# Designing a nanobody for the acidic face of a halobacterial zinc finger protein

An acidic protein surface is an awkward place to bind. Its carboxylates are comfortable in water, and a binder that covers them must replace that water with well-placed hydrogen bonds or opposite charges. The site considered here, on a small CPxCG-related zinc finger protein from Halobacteria, combines such groups with a few basic and nonpolar side chains across a helix and its flanking loops.

Target sequence: MGKDKEPNEGTLPCMVCGTFQSYLNTAHMGTHDPEQPQSVPEYRDWVAEHSKLERTNPAIDSNQLLKPQLWRENEHLFEGWRSWR

The starting binder is a 124-residue nanobody (VHH): QVQLQESGGGLVQAGDSLRLSCAASGRTDSISAMGWFRQAPGKEREFVAGIRWRSGSTHYADFVKGRFTISRDNVKNTVYLQMNSLKPEDTAVYYCAAAVRWSRRLGPEYFDYWGQGTQVTVSS

Modelled complex:
């Protein structure tokens, strides 16, 4: 198991597994259990379903979900994400 | 708890179309996906089509791709299966199902709630 990054300005959480990453990509998604999201499109679907936001919401359907700075600007939309797992 | 009510089955001729409906009620805010399965006599229940609730992403078994279309009415909490160019091999009981947990795959083991089924019979 690789070492998870610590929370800071340079990371964001993968809301599926709870680990912090420099950015989220398909390579990271491939480390999930088989029934969890395995790609960025599946991750966006997963987040929409759990946040109850429309899949087309810009916070989900753009790089805002995948990069630390943009996620921090929108993290209030995902309040409670730790309980989704 | 989620309740599912199917309608639209019947007896048709090969080449005809049918539209199945499934209305969801109860704790519908918990639904992650809905889908259609079918079971012919002596066969295992098999996936036909599914739709993810928030994303609207659709999924089809290879054998129905191009002939059947799944869709959703967000206001009515209802899913539809439009079945075109029906063949005798499509004869089965069709079940509506709902999942309340997200899963990457949409096999029957991932669905938590089931309708009673509606018979579709396609005569040659």
């Amino acid at each position: 198991m690789g070492k998870d990054k610590e929370p800071n300005e340079g990371t964001l959480p993968c809301m599926v597994c709870g680990t912090f990453q420099s950015y989220l990509n398909t390579a990271h998604m491939g480390t999930h259990d088989p029934e969890q999201p395995q790609s960025v499109p599946e991750y966006r679907d997963w987040v929409a379903e759990h946040s109850k936001l429309e899949r087309t919401n810009p916070a989900i359907d753009s790089n805002q979900l995948l990069k630390p700075q943009l996620w921090r600007e929108n993290e209030h939309l995902f309040e409670g994400w730790r309980s989704w797992r | 708890q989620v309740q599912l009510q199917e309608s639209g089955g019947g007896l048709v001729q090969a080449g005809d179309s049918l539209r199945l409906s499934c209305a969801a009620s109860g704790r519908t805010d918990s639904i992650s996906a809905m889908g259609w399965f079918r079971q012919a006599p002596g066969k295992e229940r098999e996936f036909v089509a599914g739709i993810r609730w928030r994303s609207g992403s659709t999924h089809y078994a290879d054998f129905v791709k191009g002939r059947f279309t799944i869709s959703r009415d967000n206001v009515k909490n209802t899913v539809y299966l439009q079945m075109n160019s029906l063949k005798p091999e499509d004869t089965a009981v069709y079940y509506c199902a709902a999942a309340v947990r997200w899963s990457r795959r949409l096999g029957p083991e991932y669905f938590d709630y089931w309708g009673q089924g509606t018979q579709v019979t396609v005569s040659s």

Every structure and every verdict on binding here comes from computation, and none from experiment. Residues are numbered sequentially along each chain, without an antibody numbering scheme. Each variant is built on and compared with the reference, meaning the best design up to that point.

## The CDR2 and CDR3 footholds

The variant combining R54P in CDR2 with S103T in CDR3 is expected to reduce affinity. In the starting design, binder Arg54 lies against target Ala48, Glu49 and Lys52, close to the lysine's like charge, and its backbone hydrogen-bonds to Glu49. Binder Ser103 hydrogen-bonds to target Glu35. The variant yields no reliable model of the complex. Threonine keeps a hydroxyl, whereas proline removes a backbone NH and constrains the loop, making R54P the likelier cause.

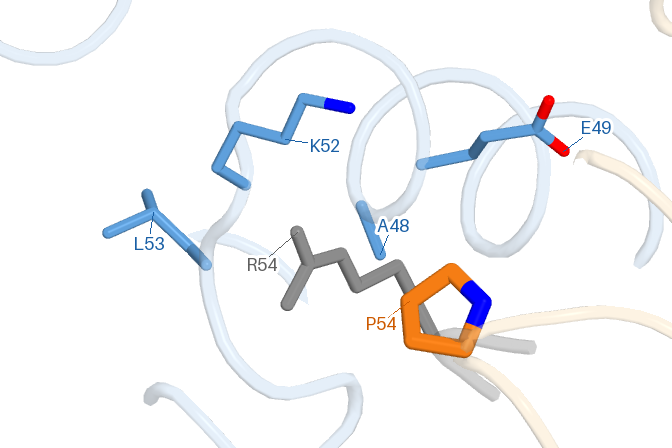
R54P beside target Ala48, Glu49, Lys52 and Leu53, with the old side chain in gray, the new one in orange and target residues in blue. In every panel, a dashed line is a polar contact in that particular model; the description keeps to bonds found in a majority of the models.

Pairing S32N in CDR1 with W102V in CDR3 also lowers predicted affinity. Binder Ser32 only grazes target Glu49, but Trp102 spreads its indole across target Gln36, Pro37, Trp46, Glu49 and His50, spanning loop and helix. Valine is too short to cover that patch, which may explain why the variant cannot be placed with confidence. The asparagine's own effect is unresolved.

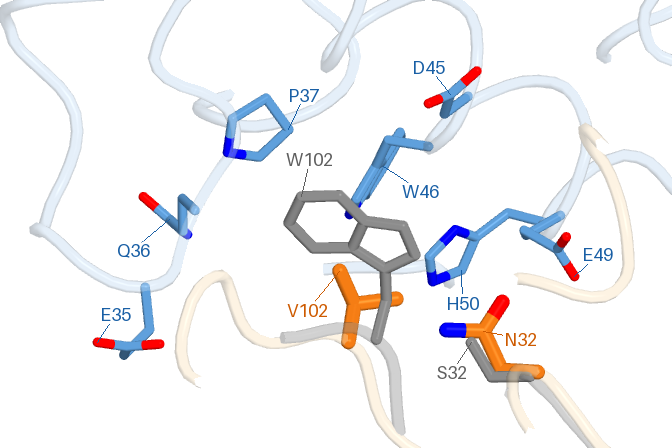
W102V and S32N, laid onto the earlier design's pose, with target Gln36, Pro37, Trp46, Glu49 and His50.

Weaker binding is predicted for S32R together with the CDR2 substitutions R52M and S55P. Binder Ser32 and Arg52 both sit at the fringe of target Glu49, while Ser55 hydrogen-bonds to it through the backbone and rests against target Arg55. No dependable pose emerges. Methionine removes a positive charge near the acidic helix, and proline cannot donate a backbone hydrogen bond. Either could outweigh any benefit from the new arginine.

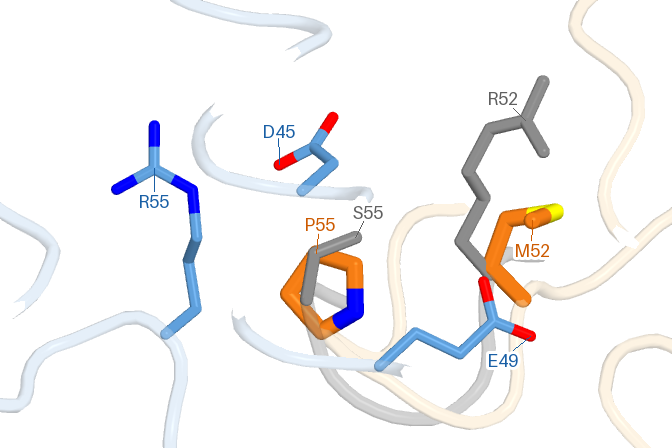
S55P and R52M with target Asp45, Glu49 and Arg55.

S32A, S55P and S103A together are expected to reduce affinity. All three remove a serine hydroxyl, including the one at binder position 103 that bonds to target Glu35, and the binding mode is again uncertain. The recurrence of Pro55 suggests that CDR2 needs a free backbone NH there, although neither variant tests it alone.

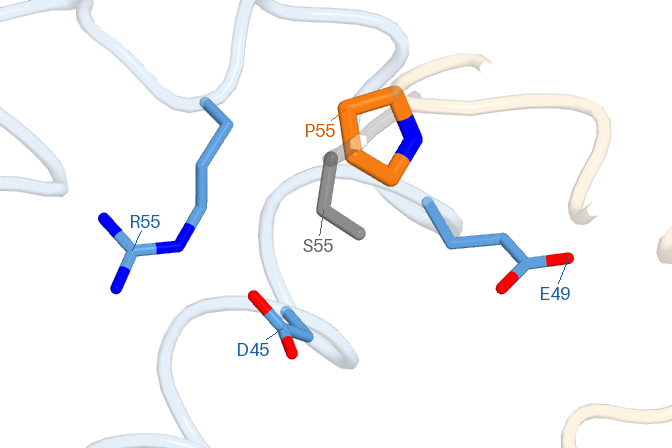
S55P near target Asp45, Glu49 and Arg55.

## Around target Glu49

The combination of D29N in CDR1 and R54N is expected to enhance affinity. Binder Asp29 has a backbone hydrogen bond to target Lys52, whereas Asn29 makes no lasting contact. Asn54 keeps the backbone bond to target Glu49, adds a side-chain hydrogen bond to it, and still lies against Lys52. A neutral amide plausibly suits this spot because it can donate to the glutamate without repelling the lysine.

Nearby, binder Ser55 gains packing against target Ala48 and a backbone-to-backbone bond with target Arg55, and binder Ser57 now hydrogen-bonds to target Asp45. Both substitutions are carried forward in the new reference.

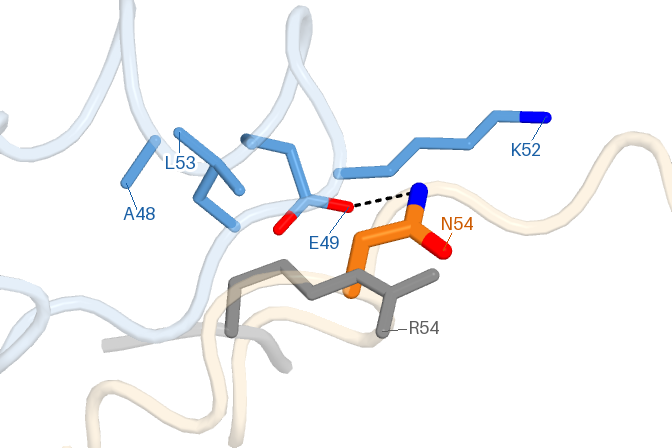
R54N with target Ala48, Glu49, Lys52 and Leu53.

With S32H and the CDR3 substitution Y110L, predicted affinity rises substantially. Where binder Ser32 hardly reaches target Glu49, the longer His32 packs against it and forms a hydrogen bond. Leu110 gives up the tyrosine's hydrogen bond and packing with target Glu35 and has no stable contact in this model.

Binder Ser55 trades a hydrogen bond to Glu49 for packing against it. Binder Arg104 loses its bond to the backbone of target Pro34, and Arg105 its backbone bond to Glu35. The imidazole's fit to Glu49 is the most visible explanation for the gain, though the two substitutions are not separated. This variant becomes the reference.

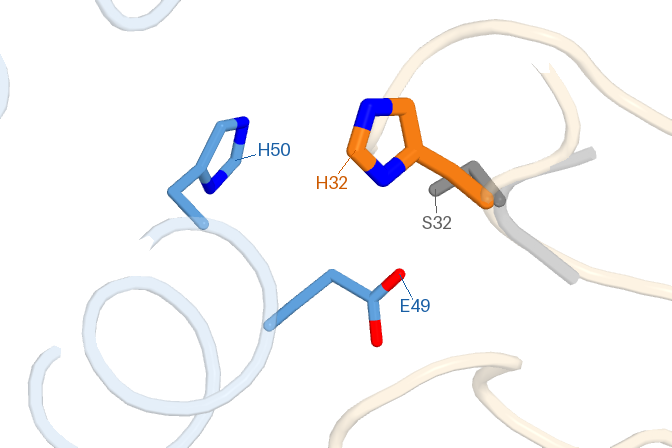
S32H with target Glu49 and His50.

## Between the target's helix and its Glu35 loop

S55T with R104L in CDR3 is expected to reduce affinity sharply. In the reference, binder Ser55 hydrogen-bonds to target Asp45 and touches target Arg55. Thr55 loses both while holding on to Ala48 and Glu49. Binder Leu104 keeps the backbone bond to target Glu35 but gives up the arginine's salt bridge with Glu42 and its packing on Gln38.

The binder also loses the His32 hydrogen bond to Glu49, and the links from Arg52 (a salt bridge) and Ser57 to Asp45. The added methyl may displace CDR2, while leucine leaves Glu42 without its countercharge.

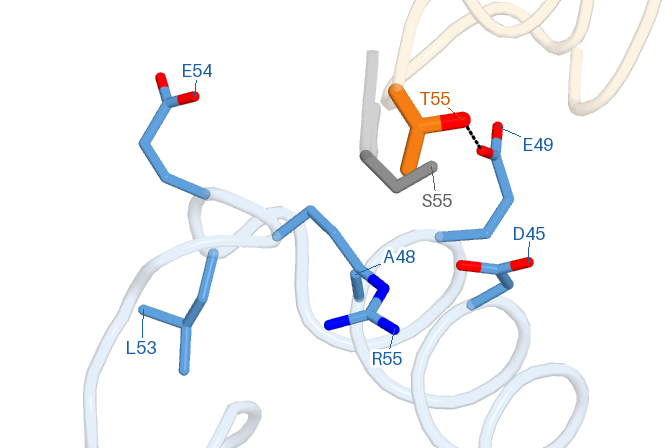
S55T with target Asp45, Ala48, Glu49 and Arg55.

A large loss of affinity is predicted for N54R, W102L and R104L together. Binder position 54 exchanges an amide bonded to target Glu49 for a positive charge that previously lay near target Lys52. Leucine offers less surface than Trp102 to the patch around target Pro37 and Trp46, and at position 104 it cannot pair with Glu42. No credible complex is modelled, and any of the three could contribute.

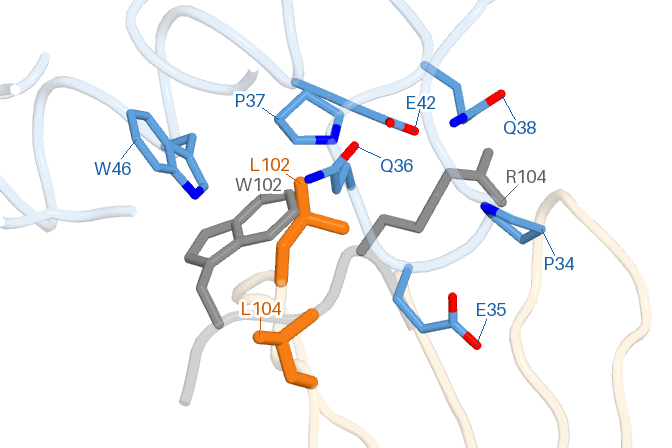
W102L and R104L with target Glu35, Gln36, Pro37, Gln38, Glu42 and Trp46.

Combining I31T in CDR1 with S103P makes expected binding much weaker. Binder residue 31 only brushes target Glu49 before and after. Pro103 loses the serine's hydrogen bond to target Glu35, and neighboring Trp102 lets go of target Gln36. Binder Ser55 gains a hydrogen bond to Glu49 but loses its packing there and its bond to Asp45. Proline may distort CDR3 just where it meets the target loop.

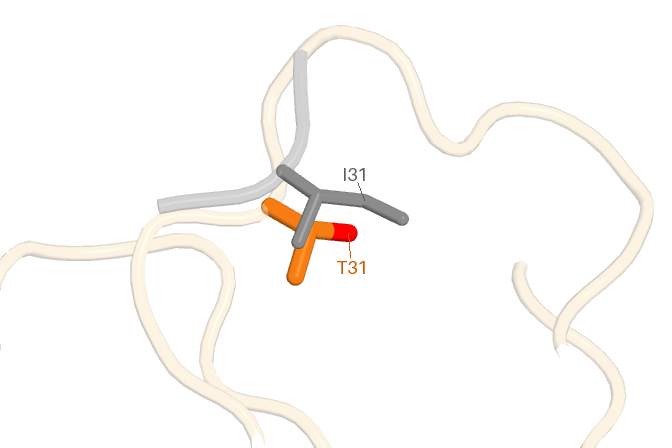
I31T, with no target residue close enough to be drawn.

S57R in CDR2, paired with R104S, is expected to cut affinity severely. Binder Ser57 hydrogen-bonds to target Asp45, and Arg104 reaches along Glu35 and Gln38 to Glu42. The swap preserves net charge, yet the variant has no trustworthy pose. This suggests that placement matters more than total charge: serine is too short to replace Arg104, and arginine may be too bulky at position 57.

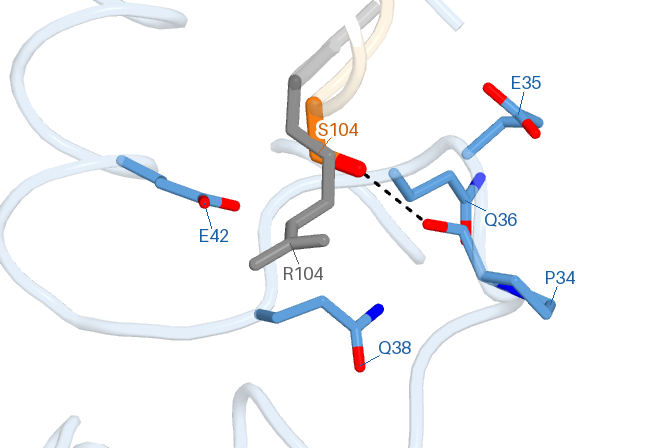
R104S with target Glu35, Gln38 and Glu42.

For I31V, N54L and S103T, the prediction is a steep fall in affinity, with the binding mode left undefined. Valine trims a peripheral binder residue, and threonine retains the hydroxyl facing target Glu35. Leucine is close to Asn54 in size but cannot reproduce its side-chain hydrogen bonding to target Glu49. A nonpolar group against that carboxylate is the most plausible liability.

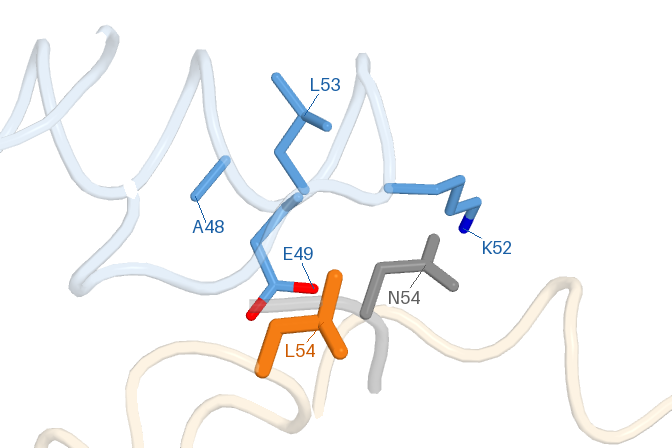
N54L with target Ala48, Glu49, Lys52 and Leu53.

## CDR3 and its partners in the other loops

The variant carrying W53K in CDR2 and S103T and G107S in CDR3 is expected to enhance affinity. Binder Trp53 has a backbone hydrogen bond to target Glu49, which Lys53 only skims. Thr103 packs against target Glu35 in place of the serine's hydrogen bond, and position 107 makes no persistent contact as either residue.

Binder Trp102 now also reaches target Glu42, and Arg104 and Arg105 each gain a backbone hydrogen bond to Glu35. CDR3 may be better seated, and lysine adds charge that complements the target, but no single substitution can take the credit. All three pass into the reference. Since Thr103 is accommodated here, the earlier losses that included it probably arose from its companions.

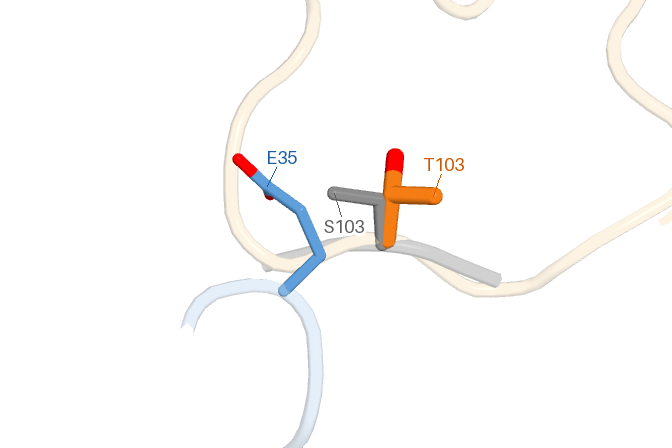
S103T beside target Glu35.

H32S, N54A and L110D together are expected to reduce affinity greatly. The first two remove the imidazole and amide that hydrogen-bond to target Glu49. Binder Leu110 rests against target Glu35 in the current reference, so aspartate would bring like charges together. The lack of a convincing pose fits either problem.

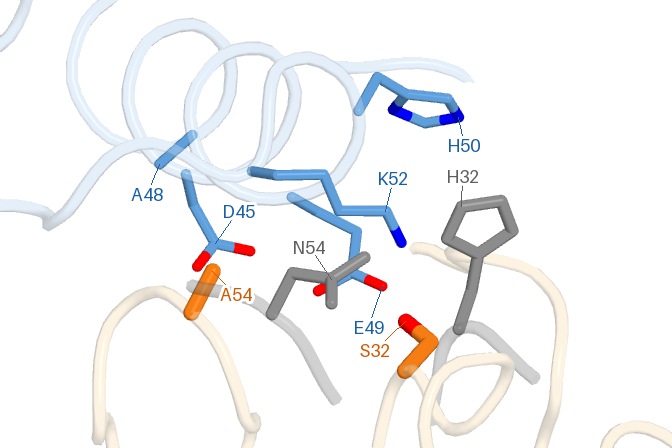
N54A and H32S with target Asp45, Ala48, Glu49, His50 and Lys52.

Predicted affinity drops markedly with S57T and R104L. Binder Thr57 keeps the hydrogen bond to target Asp45 and adds packing. Leu104 still touches target Glu35 and Glu42 but loses the salt bridge, the Gln38 contact and a backbone bond to Glu35. Binder Trp102 also withdraws from Glu42, and Thr103 and Leu110 from Glu35. With position 57 apparently intact, the arginine's removal is the likely cause.

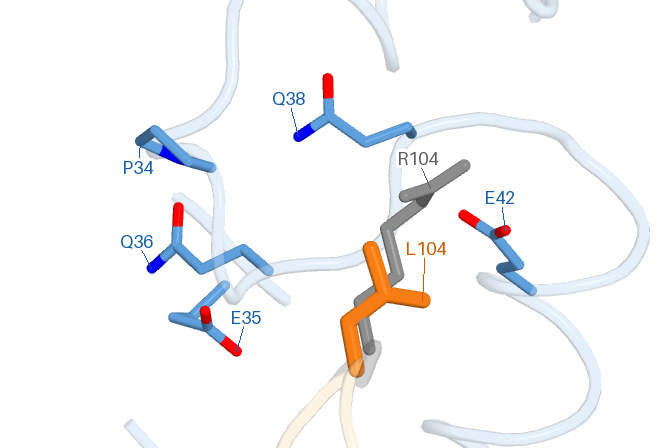
R104L with target Glu35, Gln38 and Glu42.

## The edges of the acidic patch

S55E with R105Q in CDR3 is expected to weaken binding considerably. Binder Ser55 sits snugly by target Asp45 and Glu49, where a glutamate would add bulk and a repelling charge. Binder Arg105 forms a salt bridge with target Glu35 that neutral glutamine cannot make. Both changes work against charge complementarity, which may be why no pose is well supported.

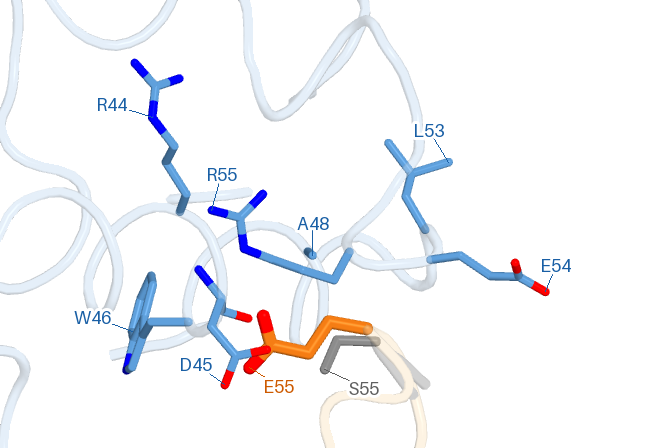
S55E, laid onto the earlier design's pose, with target Arg44, Asp45, Ala48 and Arg55.

Much lower affinity is predicted for R52L with K53S, both in CDR2. Binder Arg52 forms a salt bridge with target Asp45, while Lys53 is only marginally in touch with Glu49. The variant removes both positive charges and cannot be positioned reliably. The salt bridge is the more obvious loss, although the lysine could contribute at a distance.

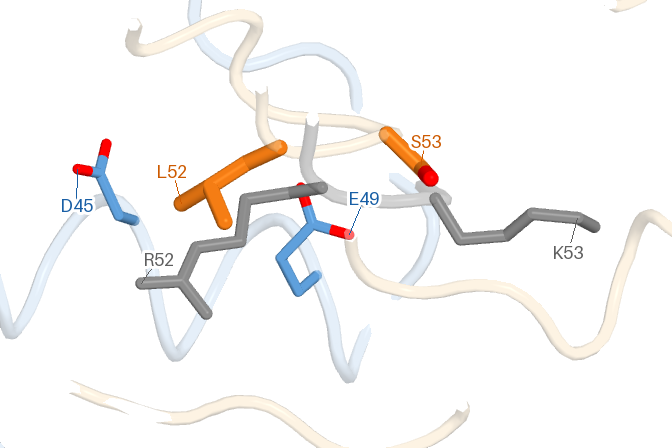
R52L and K53S with target Asp45 and Glu49.

## The complex as a whole

The best design overall carries D29N, S32H, W53K, R54N, S103T, G107S and Y110L. Its interface is modelled with confidence, and it is expected to bind far more strongly than the starting nanobody.

Its sequence is: QVQLQESGGGLVQAGDSLRLSCAASGRTNSIHAMGWFRQAPGKEREFVAGIRKNSGSTHYADFVKGRFTISRDNVKNTVYLQMNSLKPEDTAVYYCAAAVRWTRRLSPELFDYWGQGTQVTVSS

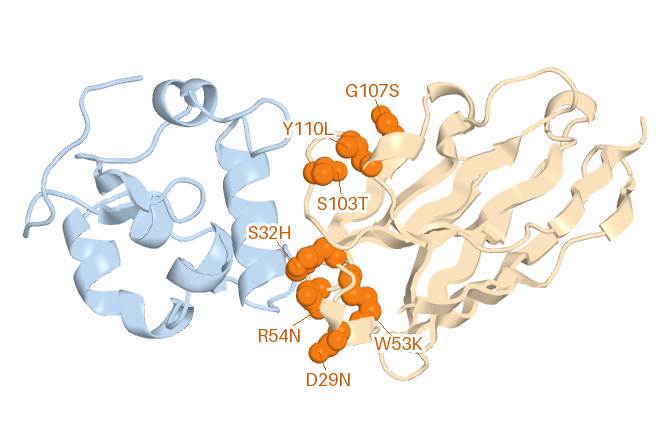
The whole final complex, with the target in pale blue, the binder in pale orange and side chains that differ from the start as orange spheres.

## What this target wants

Along the target helix, the predictions favor compact hydrogen-bonding side chains. Binder His32 and Asn54 engage target Glu49, while Ser55 and a small hydroxyl at position 57 meet Asp45. The patch around target Pro37, Trp46 and His50 appears to need the broad aromatic face of binder Trp102.

They also favor arginines aimed at particular carboxylates: binder Arg52 at target Asp45, Arg104 at Glu42 and Arg105 at Glu35. Framework Arg72 pairs with target Glu54 as well, though no variant tests it. Binder Thr103 and Leu110 supply packing against Glu35.

The predictions argue against proline at binder positions 54, 55 and 103, acidic residues at 55 and 110, nonpolar replacements for Asn54, a smaller residue at 102, and loss of the paired arginines. Because every variant combines substitutions, these preferences are inferences, best supported where they recur, as for Arg104.